# Reshaping a nanobody against a bacterial ACT domain-containing protein

The starting design is a 117-residue nanobody that lies across strands and loops of its target, a bacterial ACT domain-containing protein.

Target sequence: MAIRTALTLRLENTLGALDRVCQALARENANIIGMSLEGTGVLLLVADNPVHVAGLLRNRDYIVEEREVLYVTVSNGPGGVSAAARLLSQAGVNIEYAFATAGSEQEMAALVVVVEDAQRAAAAAGM

Starting nanobody: QVQLQESGGGLVQAGGSLRLSCKASGITSSILITTWYRQAPGKERELVALIWSSGETGTVDSVKGRFTISRDNVQNTVYLEMNNLKPEDTAVYYCNAVLRRRSGEYWGQGTQVTVSS

Backbone model:
Amino acid sequence: MAIRTALTLRLENTLGALDRVCQALARENANIIGMSLEGTGVLLLVADNPVHVAGLLRNRDYIVEEREVLYVTVSNGPGGVSAAARLLSQAGVNIEYAFATAGSEQEMAALVVVVEDAQRAAAAAGM
Amino acid sequence: QVQLQESGGGLVQAGGSLRLSCKASGITSSILITTWYRQAPGKERELVALIWSSGETGTVDSVKGRFTISRDNVQNTVYLEMNNLKPEDTAVYYCNAVLRRRSGEYWGQGTQVTVSS
């Protein structure tokens, strides 16, 4: 388990808003390892180089917040996610939401876990 | 579980200033983002400024340097200070909140800002 910097921004509720962000990321060859878009327009991105990606998005006038999240490598089998969820639950960590990264045929996946305080959550879980 | 009430709108001459307030009640500690939107007649609603629970803020280019968003955590109130107002700033201004623990958003009723030339 590690703490990573995720980028959050709020998209306008218009057609093509996600496409425009993705085109900007592609033009700059940004490597996004996780993405979540909520119905409210909140977009969360996990990137290999969050500082670079934040800069390129800000240069395009996106309002970007840097936010710490938990990044948990799990077995890509049924028990992996359950074990991670149990560990966090036993540590008293309140999960705001979570998602797995897009996977291939890998034996491992990453679980991105959004919590109120990632540093405190990691410490509570002995990580 | 969050209610938002805007105030501070009105009629002002071009070049003037207004301060909008968005007072939140209910479970306000769960707010992740507070956003000001505006909607002029016949136009789509557009984002103007936002403040994250971290305190980080931003404004869109059309109001940068003229509008400032801020928060008073004691009063549970988010402000939009609008300076050097222009006729094109005329709109109904809406406050919006997004919560940490729920997918969902809450809207105020809006406050009219009218900037005369």
């Amino acid at each position: 388990m590690a703490i990573r910097t995720a980028l959050t921004l709020r998209l306008e509720n218009t057609l093509g808003a996600l496409d425009r962000v993705c085109q900007a990321l592609a033009r700059e060859n940004a490597n996004i390892i996780g993405m979540s878009l909520e119905g409210t327009g909140v977009l969360l991105l996990v990137a290999d180089n969050p500082v670079h990606v934040a800069g390129l998005l800000r240069n395009r006038d996106y309002i970007v917040e840097e936010r710490e999240v938990l990044y948990v490598t799990v077995s890509n089998g049924p028990g992996g996610v359950s074990a991670a969820a149990r560990l966090l639950s036993q540590a008293g960590v309140n999960i705001e939401y979570a998602f797995a990264t897009a996977g291939s045929e890998q034996e491992m996946a990453a679980l991105v876990v959004v919590v109120e305080d990632a540093q405190r959550a990691a410490a509570a879980a002995g990580m | 579980q969050v209610q938002l009430q805007e105030s501070g709108g009105g009629l002002v001459q071009a070049g003037g200033s207004l301060r909008l307030s968005c007072k939140a009640s209910g479970i306000t500690s769960s707010i992740l983002i507070t956003t000001w939107y505006r909607q002029a007649p016949g136009k789509e609603r557009e984002l103007v400024a936002l403040i994250w629970s971290s305190g980080e803020t931003g404004t869109v280019d059309s109001v940068k340097g003229r509008f400032t968003i801020s928060r008073d955590n004691v009063q549970n109130t988010v402000y939009l200070e609008m300076n050097n107002l222009k006729p094109e700033d005329t709109a109904v201004y809406y406050c919006n909140a997004v919560l940490r623990r729920r997918s969902g958003e809450y809207w105020g009723q809006g406050t009219q800002v009218t900037v005369s030339s």

Numbering is sequential along each chain, not by an antibody scheme. All three binding loops (CDRs) and the framework take part. The nanobody surrounds target Arg10, with hydrogen bonds from Thr35, Tyr37 and Asn96 and a salt bridge from Glu105. Its CDR2 covers target Thr8, Leu9, Ile63 and Glu65, while Arg100 in CDR3 pairs with target Glu96.

Every verdict on binding, like every structure here, is computed rather than measured.

## Step 1: Leu50Met/Glu105Asp

What happens with Leu50Met in CDR2 and Glu105Asp in CDR3, two conservative swaps?

Prediction: The variant binds more weakly than the starting design, which remains the running best. Met50 keeps leucine's contact with target Ile63 and adds Arg10. The shorter Asp105 still pairs with target Arg10 and also touches Thr40. These contacts do not explain the loss.

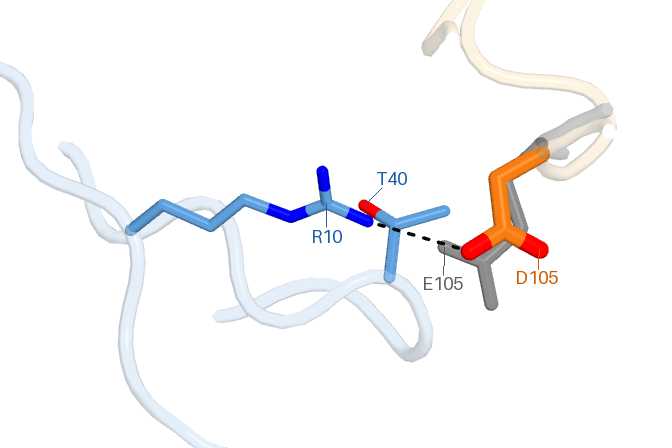
Glu105Asp beside target Arg10 and Thr40, with the old side chain gray, the new one orange and target residues blue. Each close-up shows one of several predicted models, with close polar atoms joined by dashes; the text counts only contacts that most of the models share.

## Step 2: Gly58Leu/Arg100Phe

Does it help to add hydrophobic bulk, with Gly58Leu in CDR2 and Arg100Phe in CDR3?

Prediction: Modelled binding is far weaker, and the variant cannot be placed reliably. Phenylalanine cannot replace arginine's salt bridge to target Glu96, and leucine may not fit where glycine grazes target Ile63. Either could be responsible.

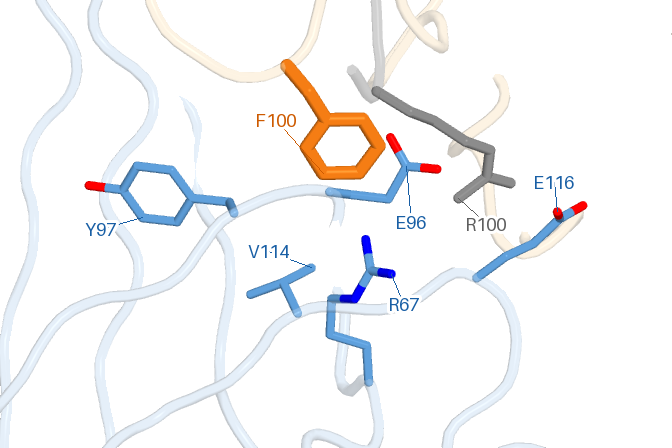
Arg100Phe among target Arg67, Glu96, Tyr97 and Val114.

## Step 3: Asn96His/Ser103Asn

How does CDR3 take the polar swaps Asn96His/Ser103Asn?

Prediction: The nanobody is expected to bind much more weakly, with its position uncertain. Its Ser103 has no lasting contact, whereas its Asn96 hydrogen-bonds to target Arg10. A bulkier histidine plausibly disturbs that bond, though the swaps are not tested separately.

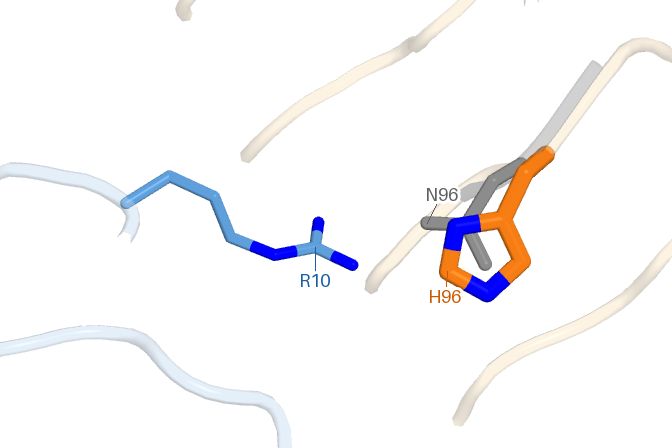
Asn96His next to target Arg10.

## Step 4: Leu50Trp/Gly58Ile

What if CDR2 gains larger side chains through Leu50Trp/Gly58Ile?

Prediction: Computed binding weakens sharply, leaving no trustworthy arrangement. Both original residues lie by target Ile63, the leucine firmly and the glycine lightly. An indole ring and a branched side chain may overcrowd that spot.

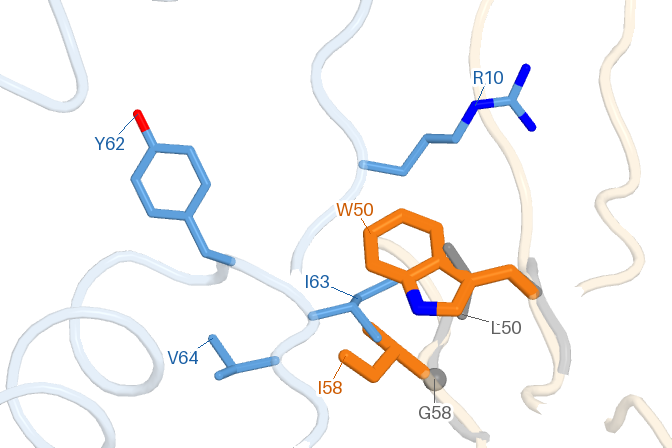
Leu50Trp/Gly58Ile laid onto the earlier design's pose, near target Arg10, Tyr62, Ile63 and Val64.

## Step 5: Asn96Glu/Arg100Ser

Does the target welcome a more negative CDR3, made by Asn96Glu/Arg100Ser?

Prediction: This pair binds more weakly, and its new contacts are uncertain. Glutamate could attract target Arg10, but may be too long to stand in for asparagine's hydrogen bond. Serine, meanwhile, cannot form a salt bridge with target Glu96.

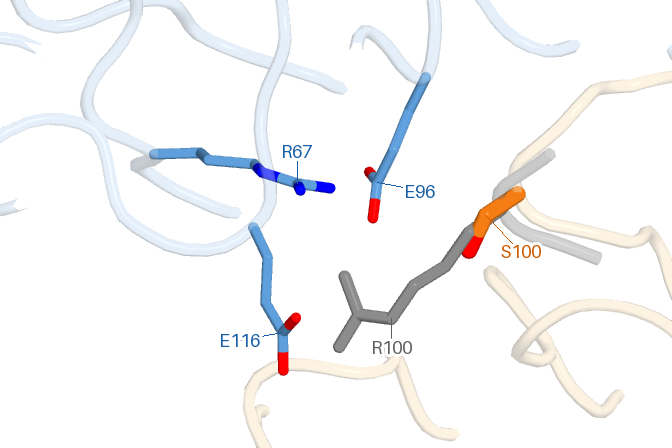
Arg100Ser near target Arg67, Glu96 and Glu116.

## Step 6: Glu56Val/Gly104Glu

What follows when Glu56Val/Gly104Glu removes an acid from CDR2 and adds one to CDR3?

Prediction: The design binds more tightly and becomes the running best, carrying both swaps forward. Val56 rests against target Glu65 as the glutamate did, and Glu104, like the glycine, only brushes target Thr40. Relief of repulsion near target Glu65 is a reasonable inference, although neither swap is isolated.

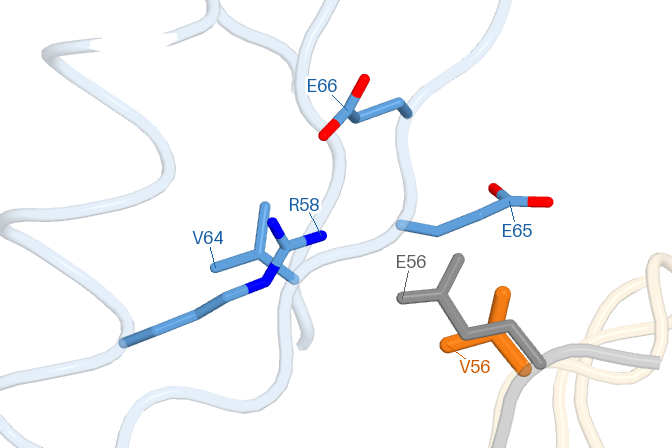
Glu56Val with target Arg58, Val64, Glu65 and Glu66.

## Step 7: Trp52Gln/Val56Leu

How does the new running best respond to Trp52Gln/Val56Leu in CDR2?

Prediction: It binds far more weakly, and no dependable complex emerges. The nanobody's Trp52 spans the target strand residues Thr8, Leu9 and Glu65, and glutamine probably cannot replace so broad a surface. The longer leucine may also matter where valine meets target Glu65.

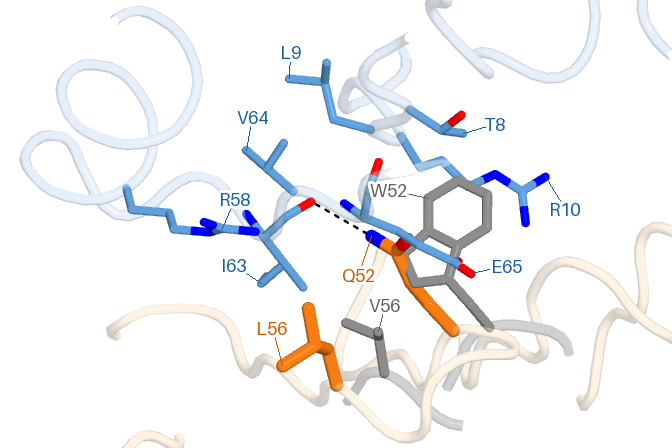
Trp52Gln/Val56Leu with target Thr8, Leu9, Ile63 and Glu65.

## Step 8: Val56Arg/Ser103Asp

What do two new charges bring, Val56Arg in CDR2 and Ser103Asp in CDR3?

Prediction: They bring much weaker modelled binding. Arg56 keeps the contact with target Glu65 and adds a salt bridge to Glu66 and a hydrogen bond to the Val64 backbone, but sits close to target Arg58. Asp103 presses against target Glu38, which serine only skimmed. These like-charge encounters may outweigh the new bonds.

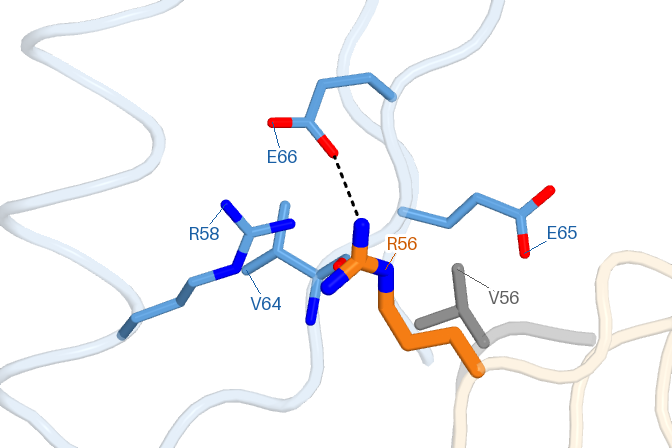
Val56Arg among target Arg58, Val64, Glu65 and Glu66.

## Step 9: Ile33Arg/Arg100Lys

How do Ile33Arg in CDR1 and Arg100Lys in CDR3 fare together?

Prediction: The variant binds far more weakly and finds no convincing placement. The nanobody's Ile33 lies against target Arg10, so an arginine there would probably be repelled. Lysine preserves the positive charge by target Glu96 and is chemically the milder change.

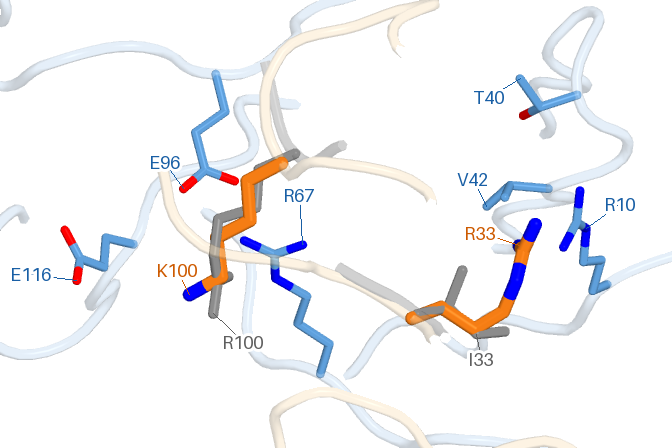
Ile33Arg/Arg100Lys laid onto the earlier design's pose, with target Arg10, Thr40, Arg67 and Glu96.

## Step 10: Thr35Ser/Gly58Asp

What about Thr35Ser in CDR1 with Gly58Asp in CDR2?

Prediction: Expected binding is far weaker, with the geometry unresolved. Serine retains the hydroxyl that threonine offers target Arg10, but loses a methyl group that may orient it. Aspartate adds bulk and charge by hydrophobic target Ile63. Every replacement of the nanobody's Gly58 so far accompanies a large loss, suggesting little room, though each has a partner swap.

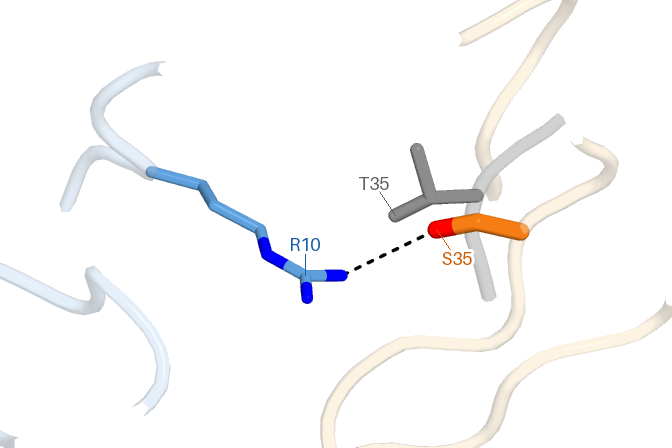
Thr35Ser beside target Arg10.

## Step 11: Arg100Lys/Arg102Met

What happens when CDR3 trades two arginines through Arg100Lys/Arg102Met?

Prediction: Tighter computed binding makes this the running best. Arg102 had no stable partner, but Met102 nestles against target Val42, Leu44, Tyr97 and Val114, and its backbone hydrogen-bonds to Thr40. A flexible, nonpolar side chain should suit that hydrophobic strand surface. Lys100 still touches target Glu96 and avoids arginine's closeness to target Arg67, so both swaps may contribute.

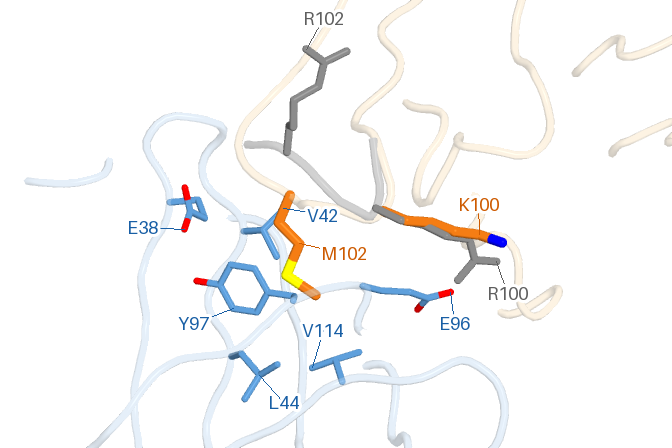
Arg100Lys/Arg102Met, with the old binder laid onto the new pose, by target Val42, Leu44, Glu96, Tyr97 and Val114.

## Step 12: Met102Lys/Glu104Ser

Does a more positive CDR3, from Met102Lys/Glu104Ser, suit this surface?

Prediction: The design binds much more weakly. Lys102 keeps none of methionine's steady contacts, while Ser104 remains at the edge of target Thr40. Elsewhere, the nanobody's Ile33 gains contact with target Arg10 and its Arg101 bonds to target Asn94, but its Val56 leaves target Glu65. Neither lysine nor arginine at position 102 settles on the hydrophobic patch, probably because burying charge is costly.

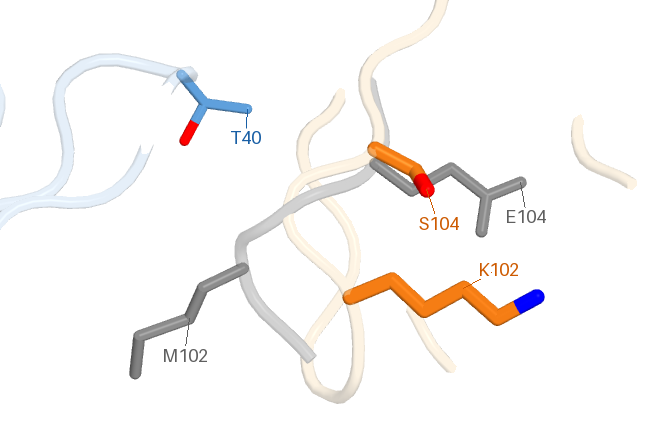
Met102Lys/Glu104Ser near target Thr40, with the old binder laid onto the new pose.

## Step 13: Thr57Asn/Arg101Ser

What comes of Thr57Asn in CDR2 and Arg101Ser in CDR3?

Prediction: The nanobody binds more tightly, and both swaps join the running best. Before and after, position 57 only grazes target Ile63, as position 101 does target Glu96 and Tyr97. The nanobody's Trp52 gains a hydrogen bond to the target's Ile63 backbone, while its Val56 loses contact with target Glu65. The benefit may therefore be indirect.

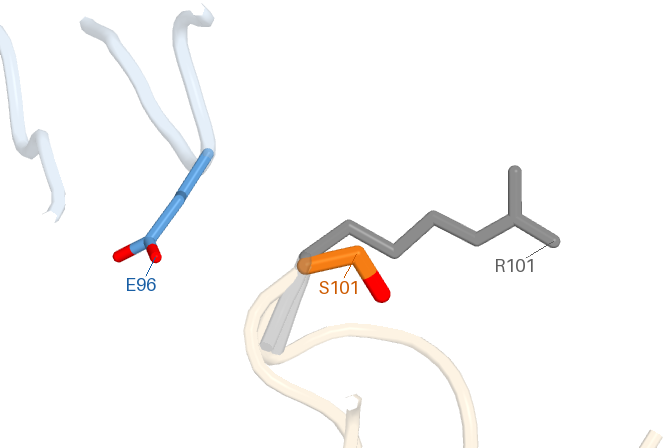
Arg101Ser near target Glu96.

## Step 14: Ser54Asn/Ser103Lys

Where do Ser54Asn in CDR2 and Ser103Lys in CDR3 lead?

Prediction: Modelled binding is about the same, so the running best stands. Lys103 turns a glancing contact with target Glu38 into a salt bridge. Asn54 touches target Glu65 but lacks serine's hydrogen bond. The gain and loss may cancel.

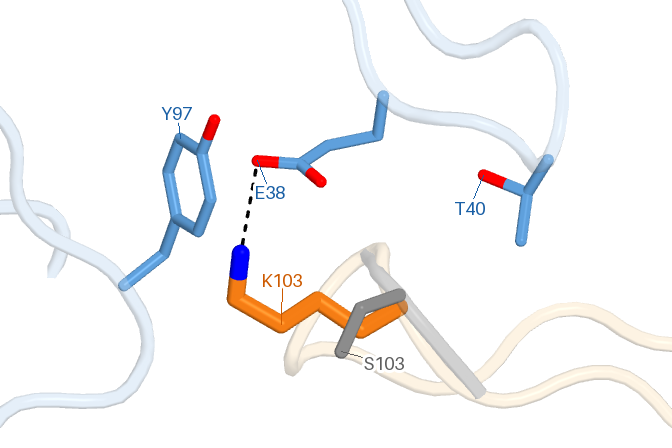
Ser103Lys with target Glu38, Thr40 and Tyr97.

## Step 15: Lys100Arg/Ser101Tyr

How does CDR3 do with the larger side chains of Lys100Arg/Ser101Tyr?

Prediction: The variant binds more weakly and is set aside. Arg100 adds a salt bridge to target Glu96, and Tyr101 leans on that same residue more than serine did. However, the nanobody's Met102 loses target Leu44 and Val114, suggesting that this packing is worth more than the added contacts.

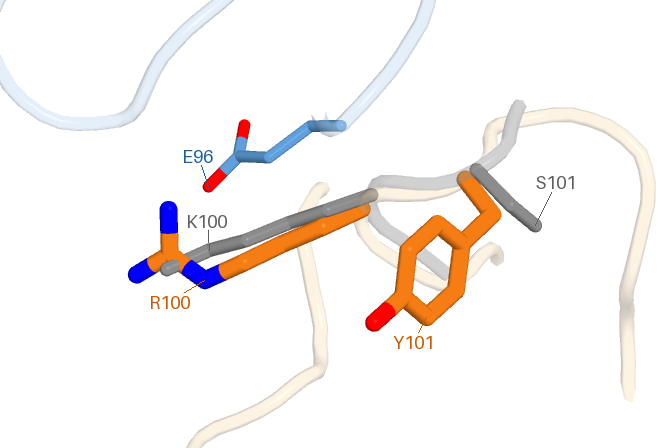
Lys100Arg/Ser101Tyr beside target Glu96.

## What this target wants

The overall best is the design from step 13, carrying Glu56Val/Thr57Asn/Arg100Lys/Arg101Ser/Arg102Met/Gly104Glu. It is predicted to bind far more tightly than the start, and its interface is modelled with confidence.

Final nanobody: QVQLQESGGGLVQAGGSLRLSCKASGITSSILITTWYRQAPGKERELVALIWSSGVNGTVDSVKGRFTISRDNVQNTVYLEMNNLKPEDTAVYYCNAVLKSMSEEYWGQGTQVTVSS

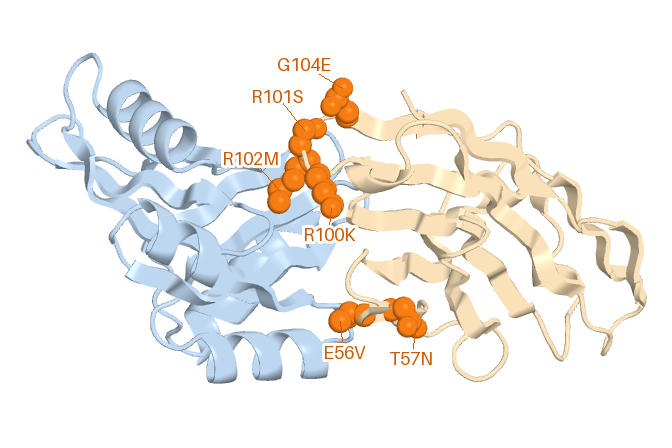
The whole final complex, with the target pale blue, the binder pale orange and side chains that differ from the start as orange spheres.

The predictions favor keeping target Arg10 surrounded by the nanobody's hydrogen-bonding Thr35, Tyr37 and Asn96, acidic Glu105 and nonpolar Ile33. In CDR2, they favor Leu50 against target Ile63, the broad aromatic Trp52 across the strands, and a small hydrogen-bonding Ser54 and compact, neutral Val56 near target Glu65. In CDR3, they favor a flexible hydrophobic residue like Met102 on target Val42, Leu44, Tyr97 and Val114, accompanied by a small residue at 101 and Lys100 against target Glu96.

Because the swaps come in pairs, each single-position preference is an inference. With that caution, the predictions argue against charge at binder position 102, bulk at binder position 58, new like-charge neighbors, and salt bridges gained at the expense of hydrophobic packing.